# Reading a nanobody interface with a Helicobacter STAS domain-containing protein

The target is a STAS domain-containing protein from Helicobacter.

Target sequence: MPNVFTMEGGIEDRRLSVVCTGQIRDYDEYKNFKSDLFELAETDEISHLKNKAFDVLEVKFIDSHPLPTCLIGFFLKLYERDKISVNLITNENKMLSFFIAMFLDEKLNVKLFL

Starting nanobody sequence: EVQLVESGGGVVQPGGSLRLSCAASGFTLSSNYMYWYRQAAGIERELIASIDDGGNTRYVDSVKGRFTISRDNSENTMYLQMNSLRAEDTGLYYCATILREDEPPTYVWGQGTLVTVSS

The predicted pose of the binder on its target:
């Protein structure tokens, strides 16, 4: 089955910027999300763990709410353990409200876009 | 091992009160972000209240002013005081946290405790 979501973007000057359209529904799609993300960073997860490929991650989510819990944890791990600046931008008030309610909006710089 | 156990659910009249408990073992509750979710029949679990590692609390609009989250560090237990209960508060109530060291990162959930608000 094809993934519900699509991802486009790339890395420049240690800033990885991607646009994710659609939902990430389960653990298998979460693994696909990670694989696509690291591919756009011109690396893979193992190489990134040895030498961080980016210092800033920006993800624009279009119609992606709700995110699976494993993906939320992944972003938080990037922020807290890898010291990567994470910026999550969403077109959905529900997603912003969810992150605010979880006390994660400031850590992951969650913002609404038009 | 990491475990969360909810208790304190029951049957209550509209306008009544209940206090739910979430007992934690295998980790220090006050060092983690903790959450209350609820699930009405046929609906996905929804986040209703949160407490961070500094003791700050947040609530969704539907429960704000009626529910109060708190914790007792000596008992490693979180509480949800529910006042002015309404029929729409009926559901299974879960506590949760996120274990960020896991791969995949994992929510830890309790079994849930049932709250029924009926006249």
């Amino acid at each position: 089955m094809p993934n519900v979501f699509t991802m486009e973007g790339g890395i420049e000057d240690r800033r990885l910027s991607v646009v994710c359209t659609g939902q990430i529904r389960d653990y298998d799609e979460y693994k696909n999300f990670k694989s696509d993300l690291f591919e756009l960073a011109e690396t893979d997860e193992i190489s990134h763990l040895k030498n961080k490929a980016f210092d800033v991650l920006e993800v624009k989510f279009i119609d992606s709410h709700p995110l699976p819990t494993c993906l939320i944890g992944f972003f938080l791990k990037l922020y807290e353990r890898d010291k990567i600046s994470v910026n999550l931008i969403t077109n959905e008030n529900k997603m912003l409200s969810f992150f605010i309610a979880m006390f994660l909006d400031e850590k992951l710089n969650v913002k609404l876009f038009l | 091992e990491v475990q969360l156990v909810e208790s304190g659910g029951g049957v209550v009249q509209p306008g009544g009160s209940l206090r739910l408990s979430c007992a934690a073992s295998g980790f220090t509750l006050s060092s983690n972000y903790m959450y209350w979710y609820r699930q009405a029949a046929g609906i996905e679990r929804e986040l209703i209240a949160s407490i961070d590692d500094g003791g700050n609390t947040r609530y969704v609009d539907s429960v704000k002013g009626r529910f109060t989250i708190s914790r007792d560090n000596s008992e490693n237990t979180m509480y949800l005081q529910m006042n002015s209960l309404r029929a729409e508060d009926t559901g299974l109530y879960y506590c949760a946290t996120i274990l960020r060291e896991d791969e995949p990162p994992t929510y830890v959930w309790g079994q849930g405790t049932l709250v029924t608000v009926s006249s």

Every structure described here, and every gain, loss or lack of change in affinity, is a computational estimate rather than a measurement.

## Around target Phe103 and Arg81

The first step is S50F+R58H, both in the binder's CDR2 loop. Ser50 hydrogen-bonds to the backbone of target Ala101, while Arg58 bonds to the backbone of target Ile100 and forms a salt bridge with target Asp105. Both lie against target Phe103. Predicted affinity decreases, and the variant cannot be placed reliably on the target. Crowding at position 50 or loss of the salt bridge could be responsible.

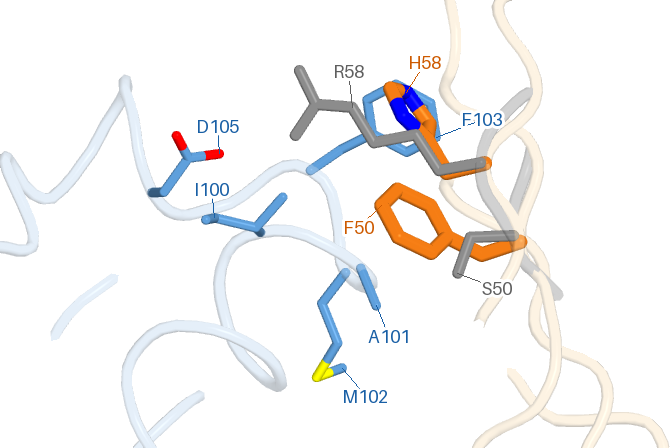
S50F+R58H laid onto the earlier pose near target Ala101, Phe103 and Asp105, with old side chains in gray, new ones in orange and target residues in blue. Dashes in these pictures mark polar contacts in a single prediction; the description keeps to bonds found in a majority of the models.

The starting sequence remains the working design, and R58N alters only the arginine that reaches target Ile100, Phe103 and Asp105. The edit is predicted to be harmful, with no dependable binding geometry. Asparagine is short and neutral, so it probably cannot replace either the reach or the charge of arginine.

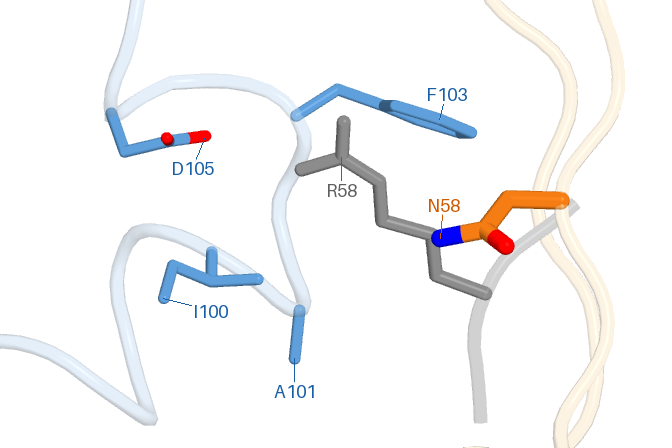
R58N beside target Ile100, Phe103 and Asp105.

In CDR1, Y33K replaces a tyrosine that rests against target Phe103, Leu104 and Lys107. Predicted affinity is lower, and the binder's placement is uncertain. A likely reason is that lysine removes a broad packing surface while bringing positive charge near target Lys107.

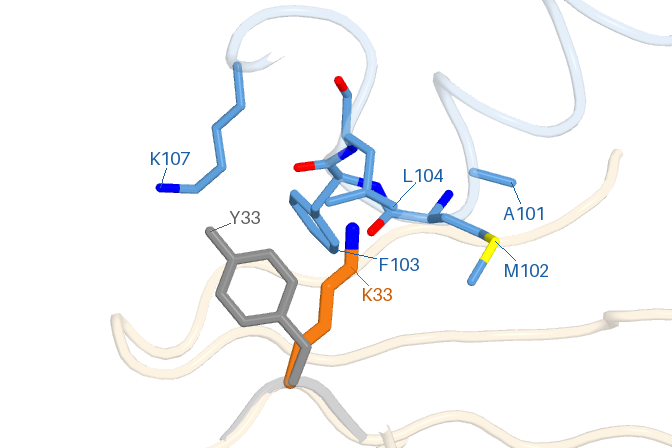
Y33K laid onto the earlier pose near target Phe103, Leu104 and Lys107.

E101D shortens a CDR3 glutamate that only grazes target Arg81. The edit is predicted to be harmless but brings no clear gain, and it is not kept. Asp101 does form a salt bridge with Arg81. Such a pair may add little because both charges give up favorable interactions with water to make it.

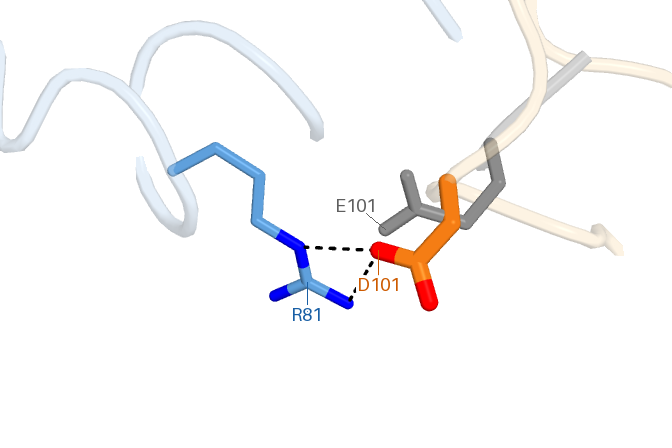
E101D beside target Arg81.

S50L changes the binder serine that bonds to the backbone of target Ala101 and touches target Phe103. Predicted affinity decreases, and no trustworthy arrangement of the complex emerges. Leucine has no hydroxyl and needs more room, so this site may prefer something small and polar.

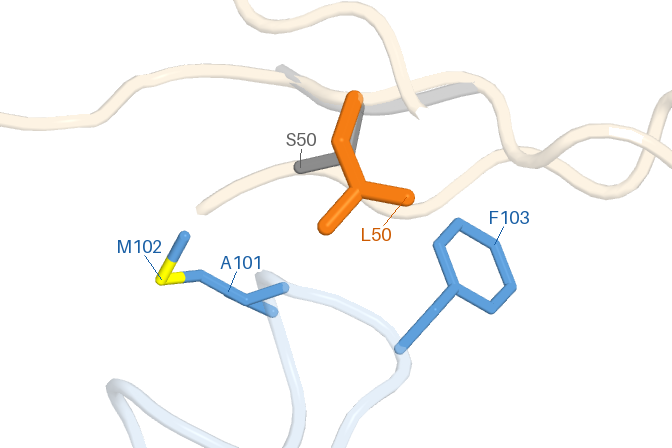
S50L laid onto the earlier pose near target Ala101, Met102 and Phe103.

Y33P+E101G removes both the binder's ring against target Phe103, Leu104 and Lys107 and its light contact with target Arg81. The pair is predicted to be harmful, leaving the new contacts unresolved. Proline restricts the backbone and glycine loosens it, so either could disturb a loop, in addition to the lost aromatic packing.

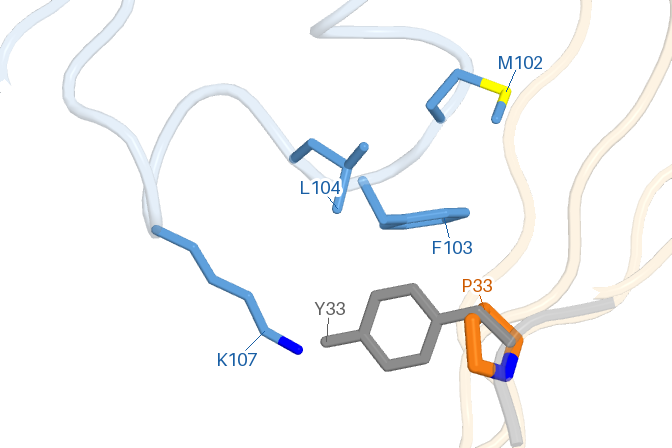
Y33P beside target Phe103, Leu104 and Lys107.

Y33F+D52T takes the hydroxyl off the same tyrosine and replaces CDR2 Asp52, which lies against target Phe103. Predicted affinity is essentially unchanged, so the working design stays. Both new residues touch Phe103, and Phe33 retains target Lys107. Meanwhile CDR3 gains contacts with target Leu76 and Arg81 and loses those with Tyr27 and Lys34. Set beside the lysine and proline variants, this suggests that the ring matters more than the hydroxyl at position 33.

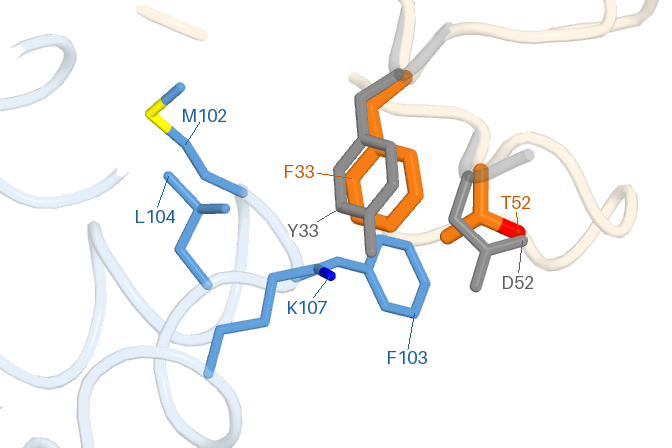
Y33F+D52T beside target Phe103, Leu104 and Lys107.

S50V+D52E alters two binder neighbors of target Phe103, including the serine bonded to target Ala101. Predicted affinity is lower, and the complex has no well-defined geometry. Valine, like phenylalanine and leucine, cannot make serine's side-chain hydrogen bond, although the longer acid at position 52 may also contribute.

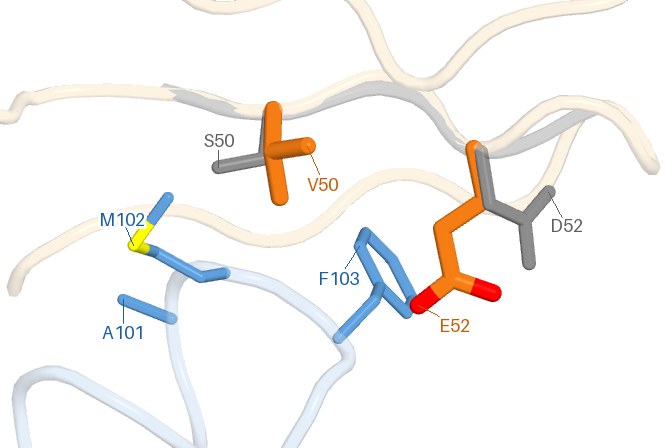
S50V+D52E laid onto the earlier pose near target Ala101, Met102 and Phe103.

## CDR3 and the target helix around Lys77

I98L+P104Y changes two CDR3 residues. Ile98 brushes target Ile72, Gly73 and Met102, and Pro104 sits against target Tyr27. Predicted affinity holds about level, and neither edit is carried forward. Leu98 remains peripheral, while Tyr104 hydrogen-bonds to target Glu45 and meets target Phe74 and Lys77. Losses elsewhere, including the salt bridge from binder Glu103 to target Lys34, may cancel these gains.

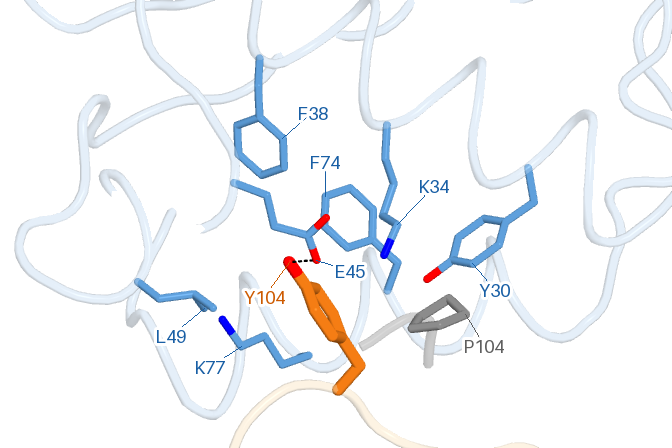
P104Y near target Glu45, Phe74 and Lys77, with the old binder laid onto the new pose.

Next comes R100I+D102G. Binder Arg100 lies against target Leu76 and forms a salt bridge with target Glu80, whereas binder Asp102 has no consistent partner. The modelled interface improves, and this becomes the working design. Binder Ile100 now nestles among target Gly73, Leu76, Lys77, Glu80 and Arg81. Both new residues make backbone hydrogen bonds with Lys77, and binder Glu103 gains a hydrogen bond to target Tyr30.

Long charged side chains have nonpolar stems, so even a charged helix can cradle an isoleucine. That packing may outweigh the lost salt bridge, and glycine may let the loop settle closer, but the two contributions cannot be separated.

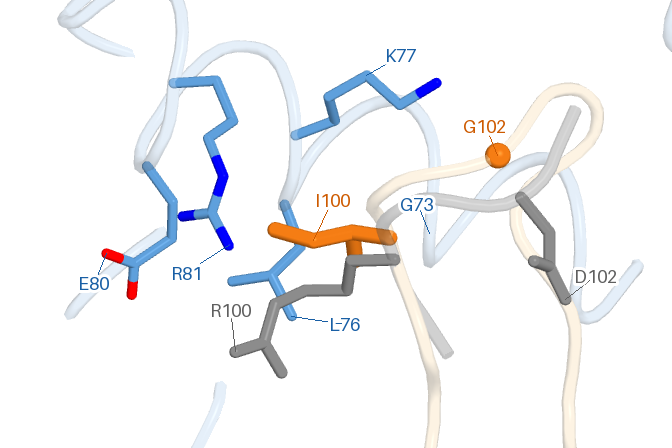
R100I+D102G beside target Gly73, Leu76, Lys77, Glu80 and Arg81.

## The charged contacts at target Asp105 and Arg81

On this new background, R58L replaces the binder arginine that touches target Ile100 and Phe103 and pairs with target Asp105. Predicted affinity decreases, so Arg58 stays. Leucine still contacts target Ile100, Ala101 and Phe103, but makes neither the backbone hydrogen bond nor the salt bridge. Together with the asparagine and histidine variants, this suggests that the position needs arginine's charged tip as well as its packing.

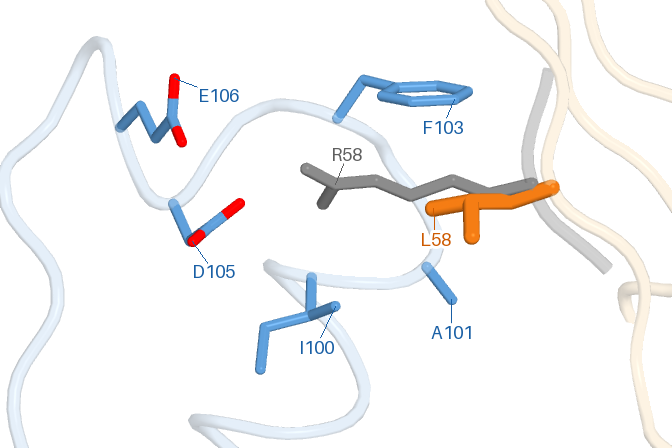
R58L beside target Ile100, Ala101, Phe103 and Asp105.

E101R reverses the charge of binder Glu101, which in the working design now forms a salt bridge with target Arg81. The modelled interface deteriorates, and the edit is dropped. Arg101 makes only a backbone hydrogen bond with Arg81, while binder Ile100 loses target Gly73 and binder Gly102 loses its bond to target Lys77. Placing two positive charges together plausibly unsettles this stretch of the loop.

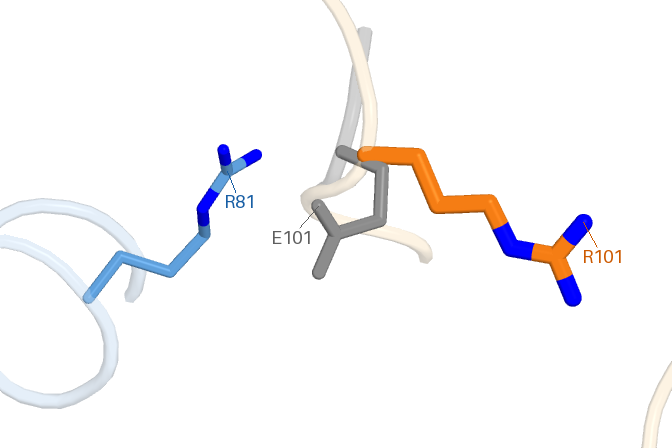
E101R beside target Arg81.

## The flanks of CDR3 and CDR1

Y107E replaces a CDR3 tyrosine that leans on target Thr69 and Met102. Predicted affinity increases, and Glu107 joins the working design. It keeps only the Thr69 contact. Binder Ser50 regains its packing against target Phe103, while binder Tyr33 loses its own, along with a hydrogen bond to target Lys107. These contacts do not explain the gain.

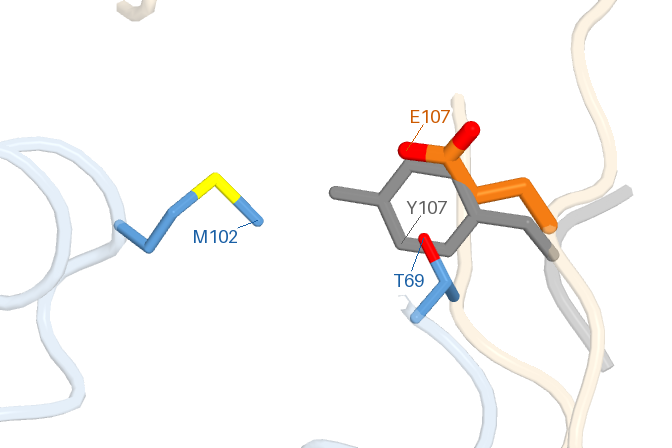
Y107E beside target Thr69 and Met102.

N32Y+E101D involves two binder residues near target Arg81: Asn32 in CDR1 just reaches it, and Glu101 pairs with its charge. The combination is predicted to be helpful, and both edits are kept. Tyr32 still makes only glancing contact and Asp101 preserves the salt bridge, so the contacts offer no clear cause. E101D was neutral earlier, which hints at a role for Tyr32, but that comparison used a different CDR3.

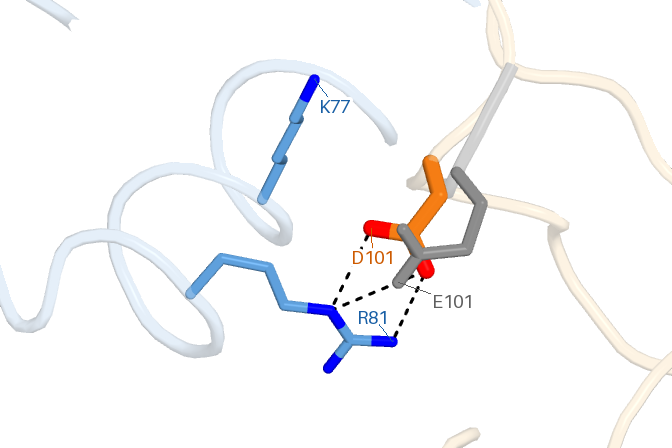
E101D beside target Lys77 and Arg81.

S31E+E103Y also spans both loops. Binder Ser31 has a backbone hydrogen bond with target Arg81. Binder Glu103 hydrogen-bonds to target Tyr27 and Tyr30 and forms a salt bridge with Lys34, though it sits near the like charge of target Glu45. Predicted affinity is far lower, and the pair is set aside. Glu31 has no lasting contact, and Tyr103 merely skims target Lys77. Losing the glutamate's polar network is a plausible cause, but the Ser31 bond and a salt bridge between binder Asp52 and target Lys107 disappear too.

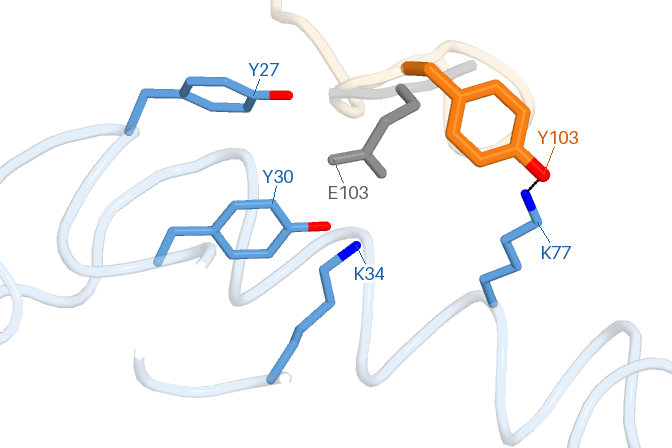
E103Y beside target Tyr27, Tyr30, Lys34 and Lys77.

Y32L exchanges the binder tyrosine that lightly touches target Arg81 for leucine. Predicted affinity decreases, and Tyr32 stays. Leu32 has no regular partner, and the Ser31 bond and Asp52 salt bridge are again lost, despite added contacts at target Ala101 and Met102. With both asparagine and leucine present in less favored designs, the ring may act indirectly by supporting the shape of CDR1.

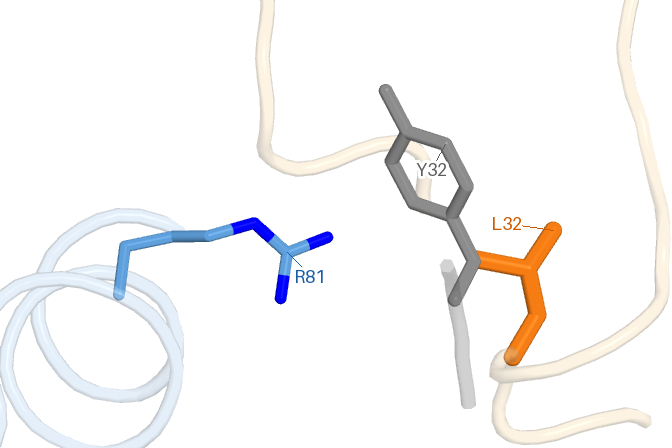
Y32L beside target Arg81.

## The interface as a whole

The best design overall is N32Y+R100I+E101D+D102G+Y107E. Its predicted affinity is far higher than that of the start, and its interface is modelled with confidence.

Its sequence is: EVQLVESGGGVVQPGGSLRLSCAASGFTLSSYYMYWYRQAAGIERELIASIDDGGNTRYVDSVKGRFTISRDNSENTMYLQMNSLRAEDTGLYYCATILIDGEPPTEVWGQGTLVTVSS

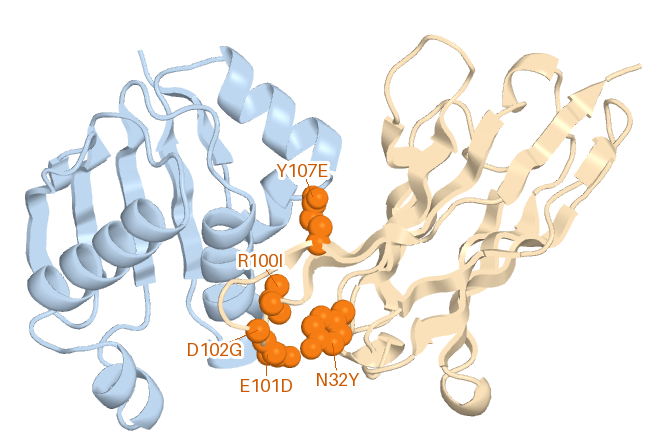
The whole final complex, with the target in pale blue, the binder in pale orange and side chains that differ from the start as orange spheres.

Around target Phe103, the predictions favor an aromatic ring at binder position 33 and an arginine at 58 that can reach target Asp105. Framework Leu47 and Val60 add nonpolar packing, and binder Asp52 pairs with target Lys107. Serine is the preferred choice at binder position 50. It makes no steady contact in the final model, but every variant with a larger hydrophobic residue there has lower predicted affinity.

Along the target helix from Gly73 to Arg81, the predictions favor a branched hydrophobic residue at binder position 100 together with glycine at 102, and an acid at 101 facing Arg81. They also favor keeping binder Glu103 beside target Tyr27, Tyr30 and Lys34, although that evidence comes from a paired edit. Binder Tyr32 and Glu107 are preferred for reasons their direct contacts do not reveal.

The changes to avoid, on these predictions, are crowding binder position 50, removing the ring at 32 or 33, neutralizing Arg58 and putting a positive charge at 101. An added contact is best judged against what the rest of the interface gives up to make it.